A binder for the DUF3144 domain-containing protein from Asticcacaulis faces a chemically mixed site. Hydrophobic side chains lie among amides, hydroxyls and charges on the target's helices, with a flexible-looking N-terminal stretch nearby. The problem is to cover the greasy parts without burying polar groups unpartnered. All structures and outcomes here are computed, so binding is predicted and never measured.

Target sequence: MTTPTITNEVFRQMAADHIDLTNSHAHKSSIGEAGGALLQAATRYTAFSCAAQSADKTQFLAARKLNVDQLTAQFRELLLSHYDDFGDNYETYLK

The starting design, a 70-residue helical minibinder: VSDDEFWDRLKERLIKAYVRVLAEQGLAARPGESPAEGEERLRRELRALADEYGPAFLFYLFFNPNFFQQ

Modelled complex:
């Protein structure tokens, strides 16, 4: 098992950088379009990561169900947590 | 909520979801463990890692699951 090479501060800054870029796209277009593009990029890179870390194509394909099930379960919990945070703090965050 | 409170709540949700998916596919238990024993061990181990390395480790781990399945 591999441990991370970055700190939590660096990780949080990396996430913030993606949001900053997405906000710049949204200013030039729309929140919905920018958010969609971010999701497309995130899912494509995640699939690449699974493939790049597999020993070969056979292993990559055999892991498909487990990897996709884990990734979608994690995404669901992340989305619910953020959705609830916006719901609890709607006035503060959006006004 | 504070960043620490948000992370504490999210950490537990991510760990539970990760273990649940493994258990549903029959992958939580080692030879000689019951399913419940395997789930408890995984939760304990993941919580210890999250406490030692912080939330970045869980995001790294959960979004690169091949490290446990390779």
């Amino acid at each position: 098992m591999t441990t991370p090479t970055i700190t939590n501060e660096v990780f949080r800054q990396m996430a913030a950088d993606h949001i900053d870029l997405t906000n710049s796209h949204a200013h030039k277009s729309s929140i919905g379009e920018a958010g969609g593009a971010l999701l497309q990029a995130a899912t494509r890179y995640t699939a690449f990561s699974c493939a790049a870390q597999s020993a070969d194509k056979t292993q990559f394909l055999a892991a498909r169900k487990l990897n996709v099930d884990q990734l979608t379960a994690q995404f669901r919990e992340l989305l619910l947590s953020h959705y609830d945070d916006f719901g609890d703090n709607y006035e503060t965050y959006l006004k | 909520v504070s960043d620490d409170e948000f992370w504490d709540r999210l950490k537990e949700r991510l760990i539970k979801a990760y273990v649940r998916v493994l258990a549903e596919q029959g992958l939580a238990a080692r030879p000689g463990e019951s399913p419940a024993e395997g789930e408890e061990r995984l939760r304990r181990e993941l919580r210890a890692l999250a406490d030692e390395y912080g939330p970045a480790f869980l995001f790294y781990l959960f979004f690169n699951p091949n490290f446990f399945q390779q």

Each candidate mutates the working design, the best so far, and is compared with it.

## Candidate 1: N66Q and F68T

Binder loop residue N66 hydrogen-bonds to target S54, N67 and the C50 backbone, while F68 has no steady partner. Predicted binding is essentially unchanged, and neither mutation is kept. Q66 only grazes the target and T68 stays clear, suggesting that those hydrogen bonds are dispensable.

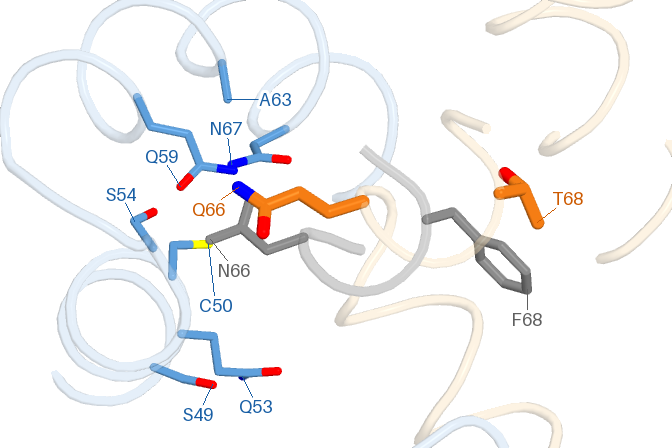
N66Q and F68T near target C50, S54 and N67, with old side chains gray, new ones orange and target residues blue. Each close-up shows one of several predicted models, with close polar atoms joined by dashes; the text goes by what most predictions agree on, which may be fewer bonds.

## Candidate 2: Y18T

Y18, in the binder's first helix, packs against target Q70 and makes a backbone hydrogen bond to it. The modelled interface deteriorates, so tyrosine stays. No reliable pose emerges; a short, branched threonine probably cannot replace the ring's broad surface.

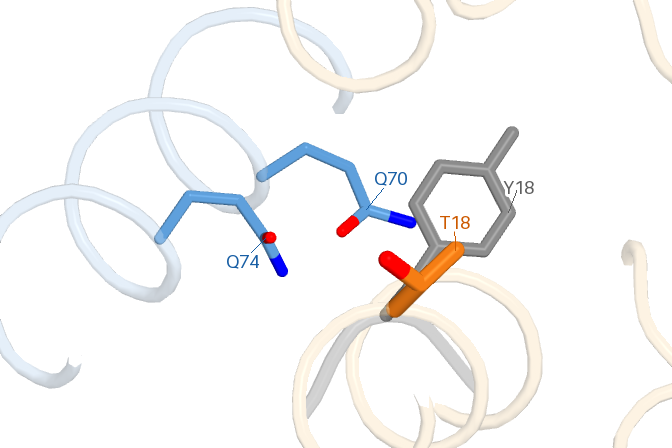
Y18T, laid onto the earlier design's pose, beside target Q70 and Q74.

## Candidate 3: P55E

P55, in the binder's third helix, rests on target N8. The modelled interface holds level, and the mutation is set aside. E55 gains a backbone hydrogen bond to target N8, contact with F11 and a salt bridge to R12. Lost packing at binder A56 and F57 may offset these gains.

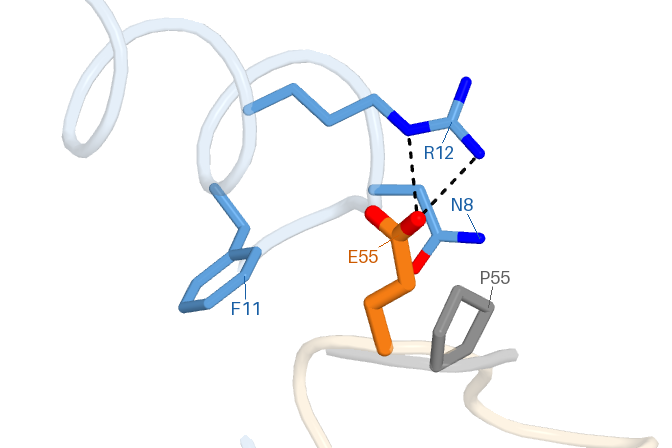
P55E with target N8, F11 and R12.

## Candidate 4: Y18L and Q25N

Binder Y18 lies against target Q70, while Q25, farther along the same helix, touches target L66 and hydrogen-bonds to D69. The pair is predicted to diminish binding and is dropped. With no trustworthy pose, either the missing ring or the shorter amide could be responsible.

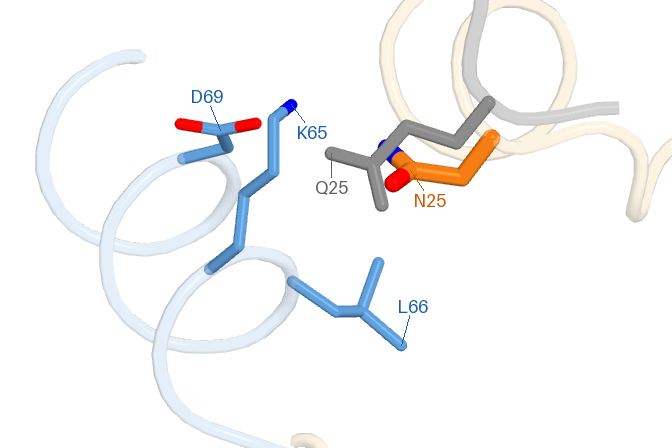
Q25N with target K65, L66 and D69.

## Candidate 5: Q25H and P65G

Binder Q25 contacts target L66 and D69, and loop residue P65 packs on target N67 and L71. This candidate is predicted to bind more tightly and becomes the working design. H25 keeps the D69 hydrogen bond and extends its packing to target K65, while G65 has no steady contact. The polar ring, a freer loop or both may help.

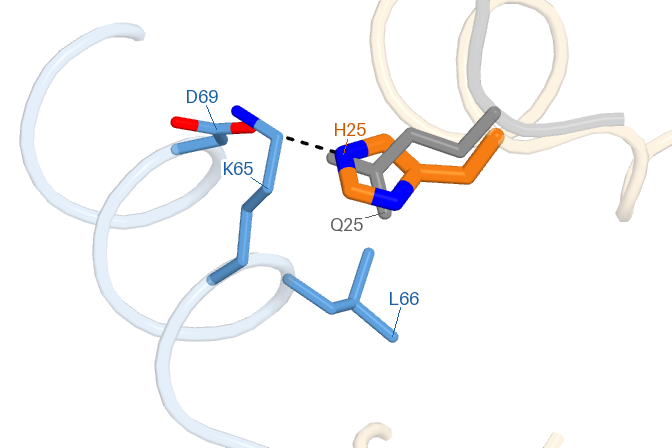
Q25H with target K65, L66 and D69.

## Candidate 6: V1H and Y60S

The binder's terminal V1 brushes target D85 and N89, and Y60, in the third helix, covers target T2, T3 and P4. Predicted binding hardly moves, so the working design stands. Neither new residue holds a contact, which suggests that the tyrosine contributes little overall.

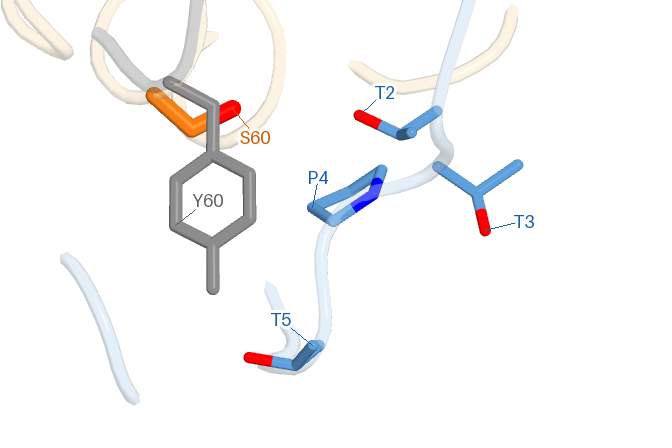
Y60S with target T2, T3 and P4.

## Candidate 7: D4E and F62V

Binder D4, in the first helix, has no steady partner, while F62, in the third, packs on target Q74. The modelled interface is about as good as before, and neither mutation is adopted. E4 remains unengaged and V62 touches target L71 and Q74, so a smaller hydrophobic group appears sufficient.

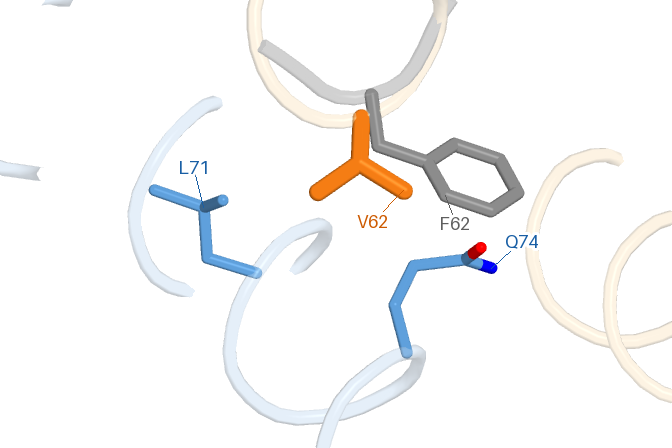
F62V with target L71 and Q74.

## Candidate 8: D3E and F63Q

Binder D3, in the first helix, forms a salt bridge with target R12. F63, ending the third, packs on target T46 and L71 and makes a backbone hydrogen bond to S49. The modelled interface improves, and both mutations carry forward.

E3 keeps the salt bridge, Q63 hydrogen-bonds to target S49 and Q53, and binder G65 gains backbone bonds to target N67 and Q70. An amide plausibly suits this polar patch, although E3 may share the credit.

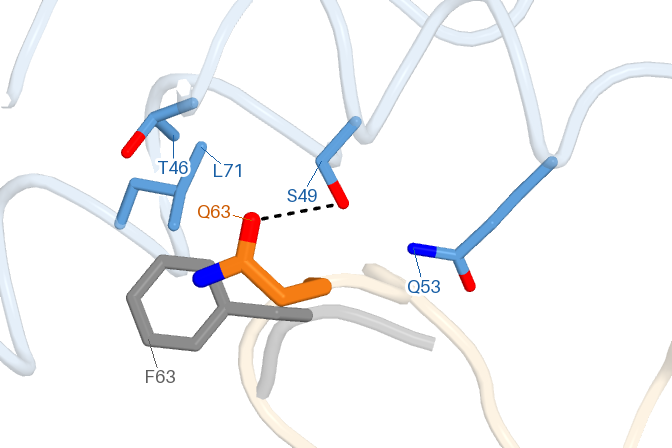
F63Q with target T46, S49, Q53 and L71.

## Candidate 9: Y18L and L61I

Binder Y18 still sits on target Q70, whereas L61, in the third helix, makes no lasting contact. The candidate is predicted to bind more weakly and is discarded. L18 touches Q70 without the backbone hydrogen bond, and I61 stays unengaged. Since threonine also fared poorly, losing the tyrosine is the likelier cause.

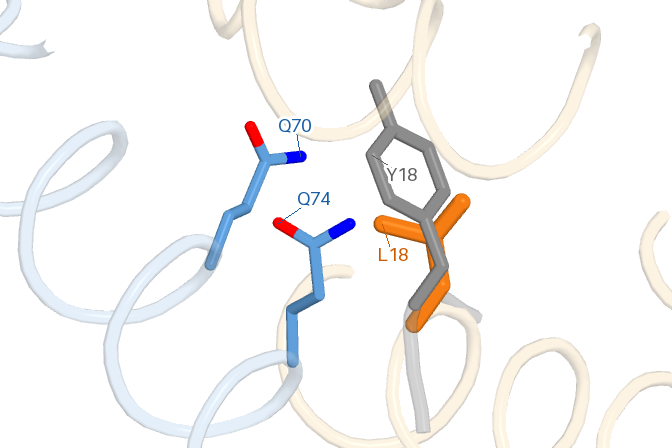
Y18L with target Q70 and Q74.

## Candidate 10: R13E and N66W

Binder R13, in the first helix, pairs with target E77 and hydrogen-bonds to S81; N66 now merely skims target L66. These mutations are predicted to diminish binding and are not retained. E13 puts a negative charge beside E77, and W66 finds no partner. Repulsion is a likely cause, though binder G65 also loses its hydrogen bonds, perhaps disturbed by the neighbouring tryptophan.

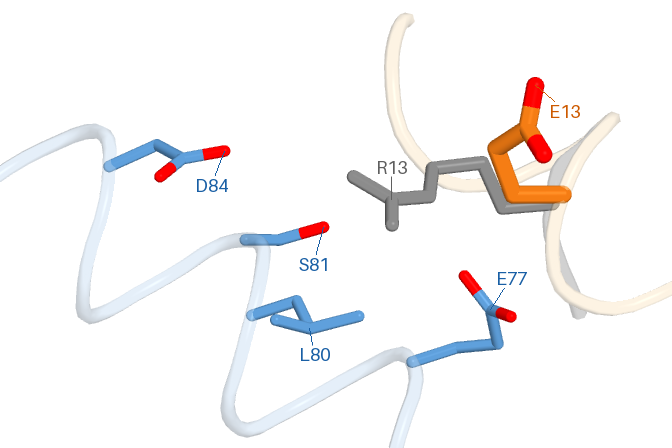
R13E with target E77, S81 and D84.

## Candidate 11: Y53Q and P55E

Binder Y53, in the second helix, packs on target T3 and P4, and P55 touches target N8. Together the mutations are predicted to boost binding, and both join the working design. Binder Q53 has no steady contact, while E55 again engages target N8, F11 and R12. Because P55E alone was neutral earlier, the gain may depend on Y53Q or on the mutations adopted since.

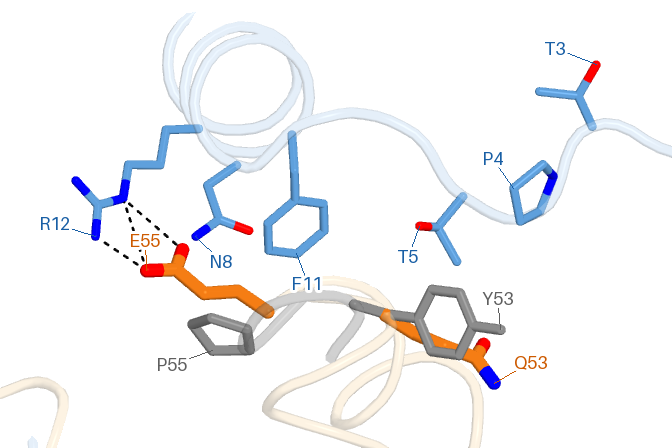
P55E and Y53Q with target T3, P4, N8, F11 and R12.

## Candidate 12: H25F and N64D

Binder H25 packs on target K65 and L66 and hydrogen-bonds to D69, while loop residue N64 lightly touches target N67. The modelled interface deteriorates sharply, and the pair is rejected. F25 keeps the packing but cannot hydrogen-bond to D69, and D64 makes only glancing contacts. Bonds to target Q53 and Q70 also vanish. An unpartnered D69 or the new loop charge could explain the loss.

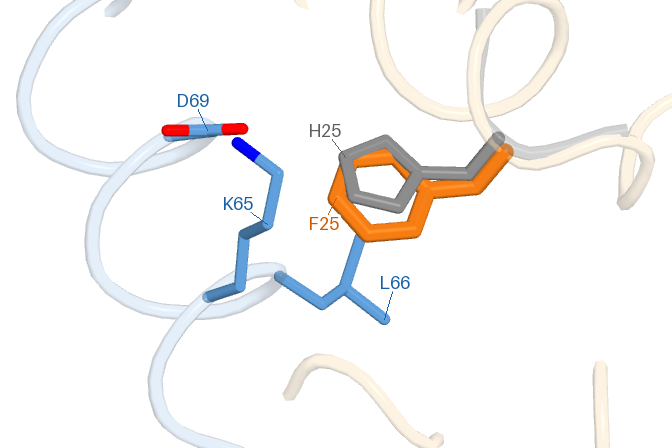
H25F with target K65, L66 and D69.

## Candidate 13: L58Q

L58, in the binder's third helix, scarcely reaches target Q74. The mutant is predicted to bind far more weakly, so leucine remains. Q58 gains contacts with target F11 and Q74, but binder Y18 leaves target Q70 and binder L14 leaves target L78. The leucine may support the binder's own helix packing, a role that a polar amide fills poorly.

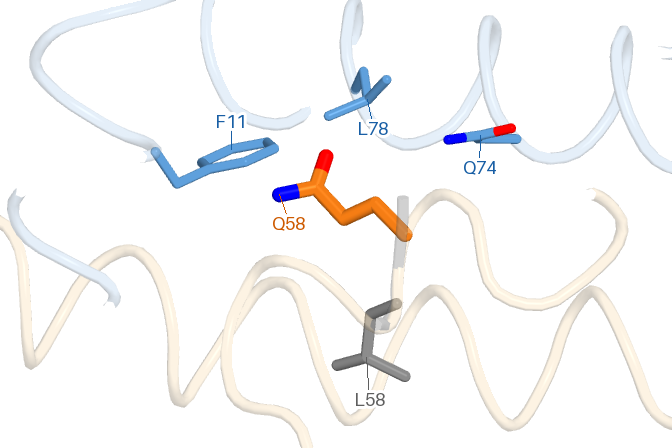
L58Q with target F11, Q74 and L78.

## Candidate 14: E55P and Q63F

Binder E55 engages target N8, F11 and R12, and Q63 hydrogen-bonds to target S49 and Q53. Restoring both starting residues is predicted to diminish binding greatly, and the working design is unchanged. The pose shifts, with P55 touching only target N8 and F63 lying against L71, Q74 and L78. The polar links probably help position the helix, though their separate shares are unresolved.

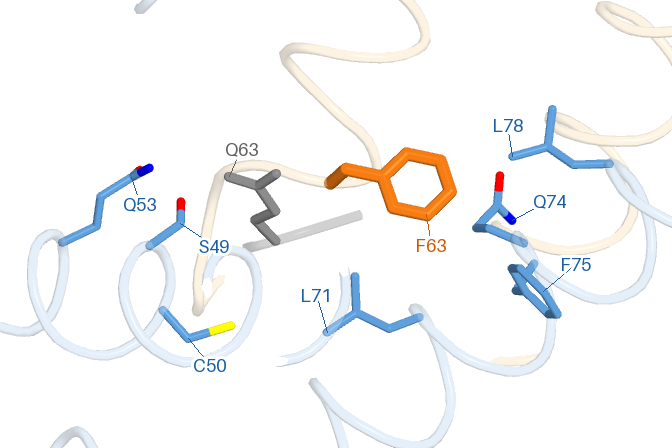
Q63F with target S49, Q53, L71, Q74 and L78.

## Candidate 15: Y60I

By now binder Y60 makes only faint contact with target P4. The modelled interface improves, and the mutation is kept. I60 packs against P4. A compact hydrophobic group seems to fit the proline ring better than tyrosine, while supplying contact that the earlier serine lacked.

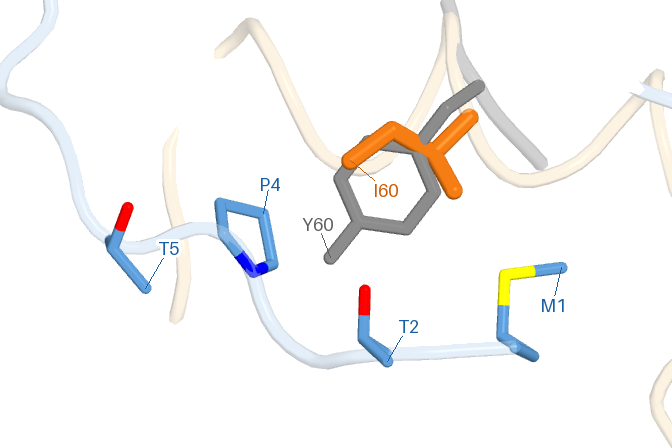
Y60I with target T2, P4 and T5.

## Candidate 16: Q53N and F59A

Binder Q53 now rests on target P4, and F59, in the third helix, spans target F11 and L78. Predicted binding weakens, and neither mutation survives. N53 just brushes target N8, and A59 loses L78 while hardly reaching F11. Uncovering this hydrophobic patch is a plausible cost, though both side chains shrink at once.

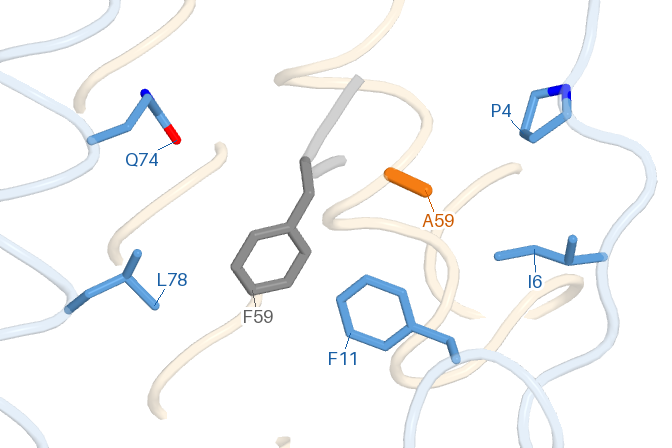
F59A with target P4, F11 and L78.

## Candidate 17: Q53A and F59L

The same binder residues are mutated, Q53 on target P4 and F59 on target F11 and L78. The modelled interface deteriorates, leaving the working design in place. L59 retains both partners and adds a backbone hydrogen bond to target Q74, but A53 nearly loses P4. Leucine may fill the space less well, or the missing glutamine may matter.

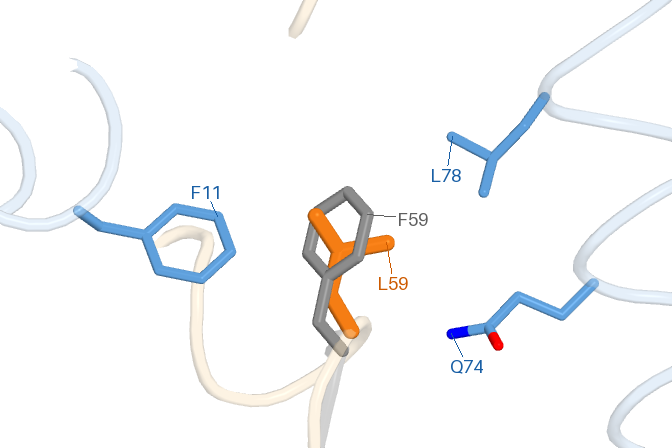
F59L with target F11, Q74 and L78.

## What the target asks of a binder

The best design is candidate 15, which carries D3E, Q25H, Y53Q, P55E, Y60I, F63Q and P65G. It is predicted to bind far more tightly than the starting design, with a confidently modelled interface.

Final sequence: VSEDEFWDRLKERLIKAYVRVLAEHGLAARPGESPAEGEERLRRELRALADEQGEAFLFILFQNGNFFQQ

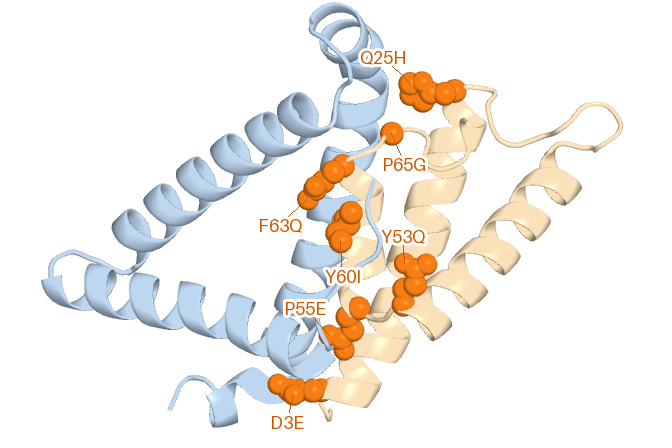
The final complex, with the target pale blue, the binder pale orange and side chains that differ from the start as orange spheres.

The predictions favor a hydrophobic centre bordered by matched polar groups. Binder L10, L14 and F59 cover target L78, with F59 also meeting F11. Tyrosine is preferred at binder position 18, against target Q70, and compact isoleucine at 60, against target P4. Leucine at 58 matters despite its minimal contact.

Around this centre, the favored designs place acidic binder residues 3 and 55 near target R12, and arginine at 13 opposite target E77. Binder H25 offers a hydrogen bond to target D69, Q63 bonds to target S49 and Q53, and the G65 backbone meets target N67 and Q70. These preferences rest largely on paired mutations and are less certain individually.

The predictions argue against an acid facing target E77, phenylalanine at binder positions 25 and 63, a polar residue at 58, and shrinking 18 or the 53 and 59 pair. Added contacts offer little when they displace those already holding the helices in place.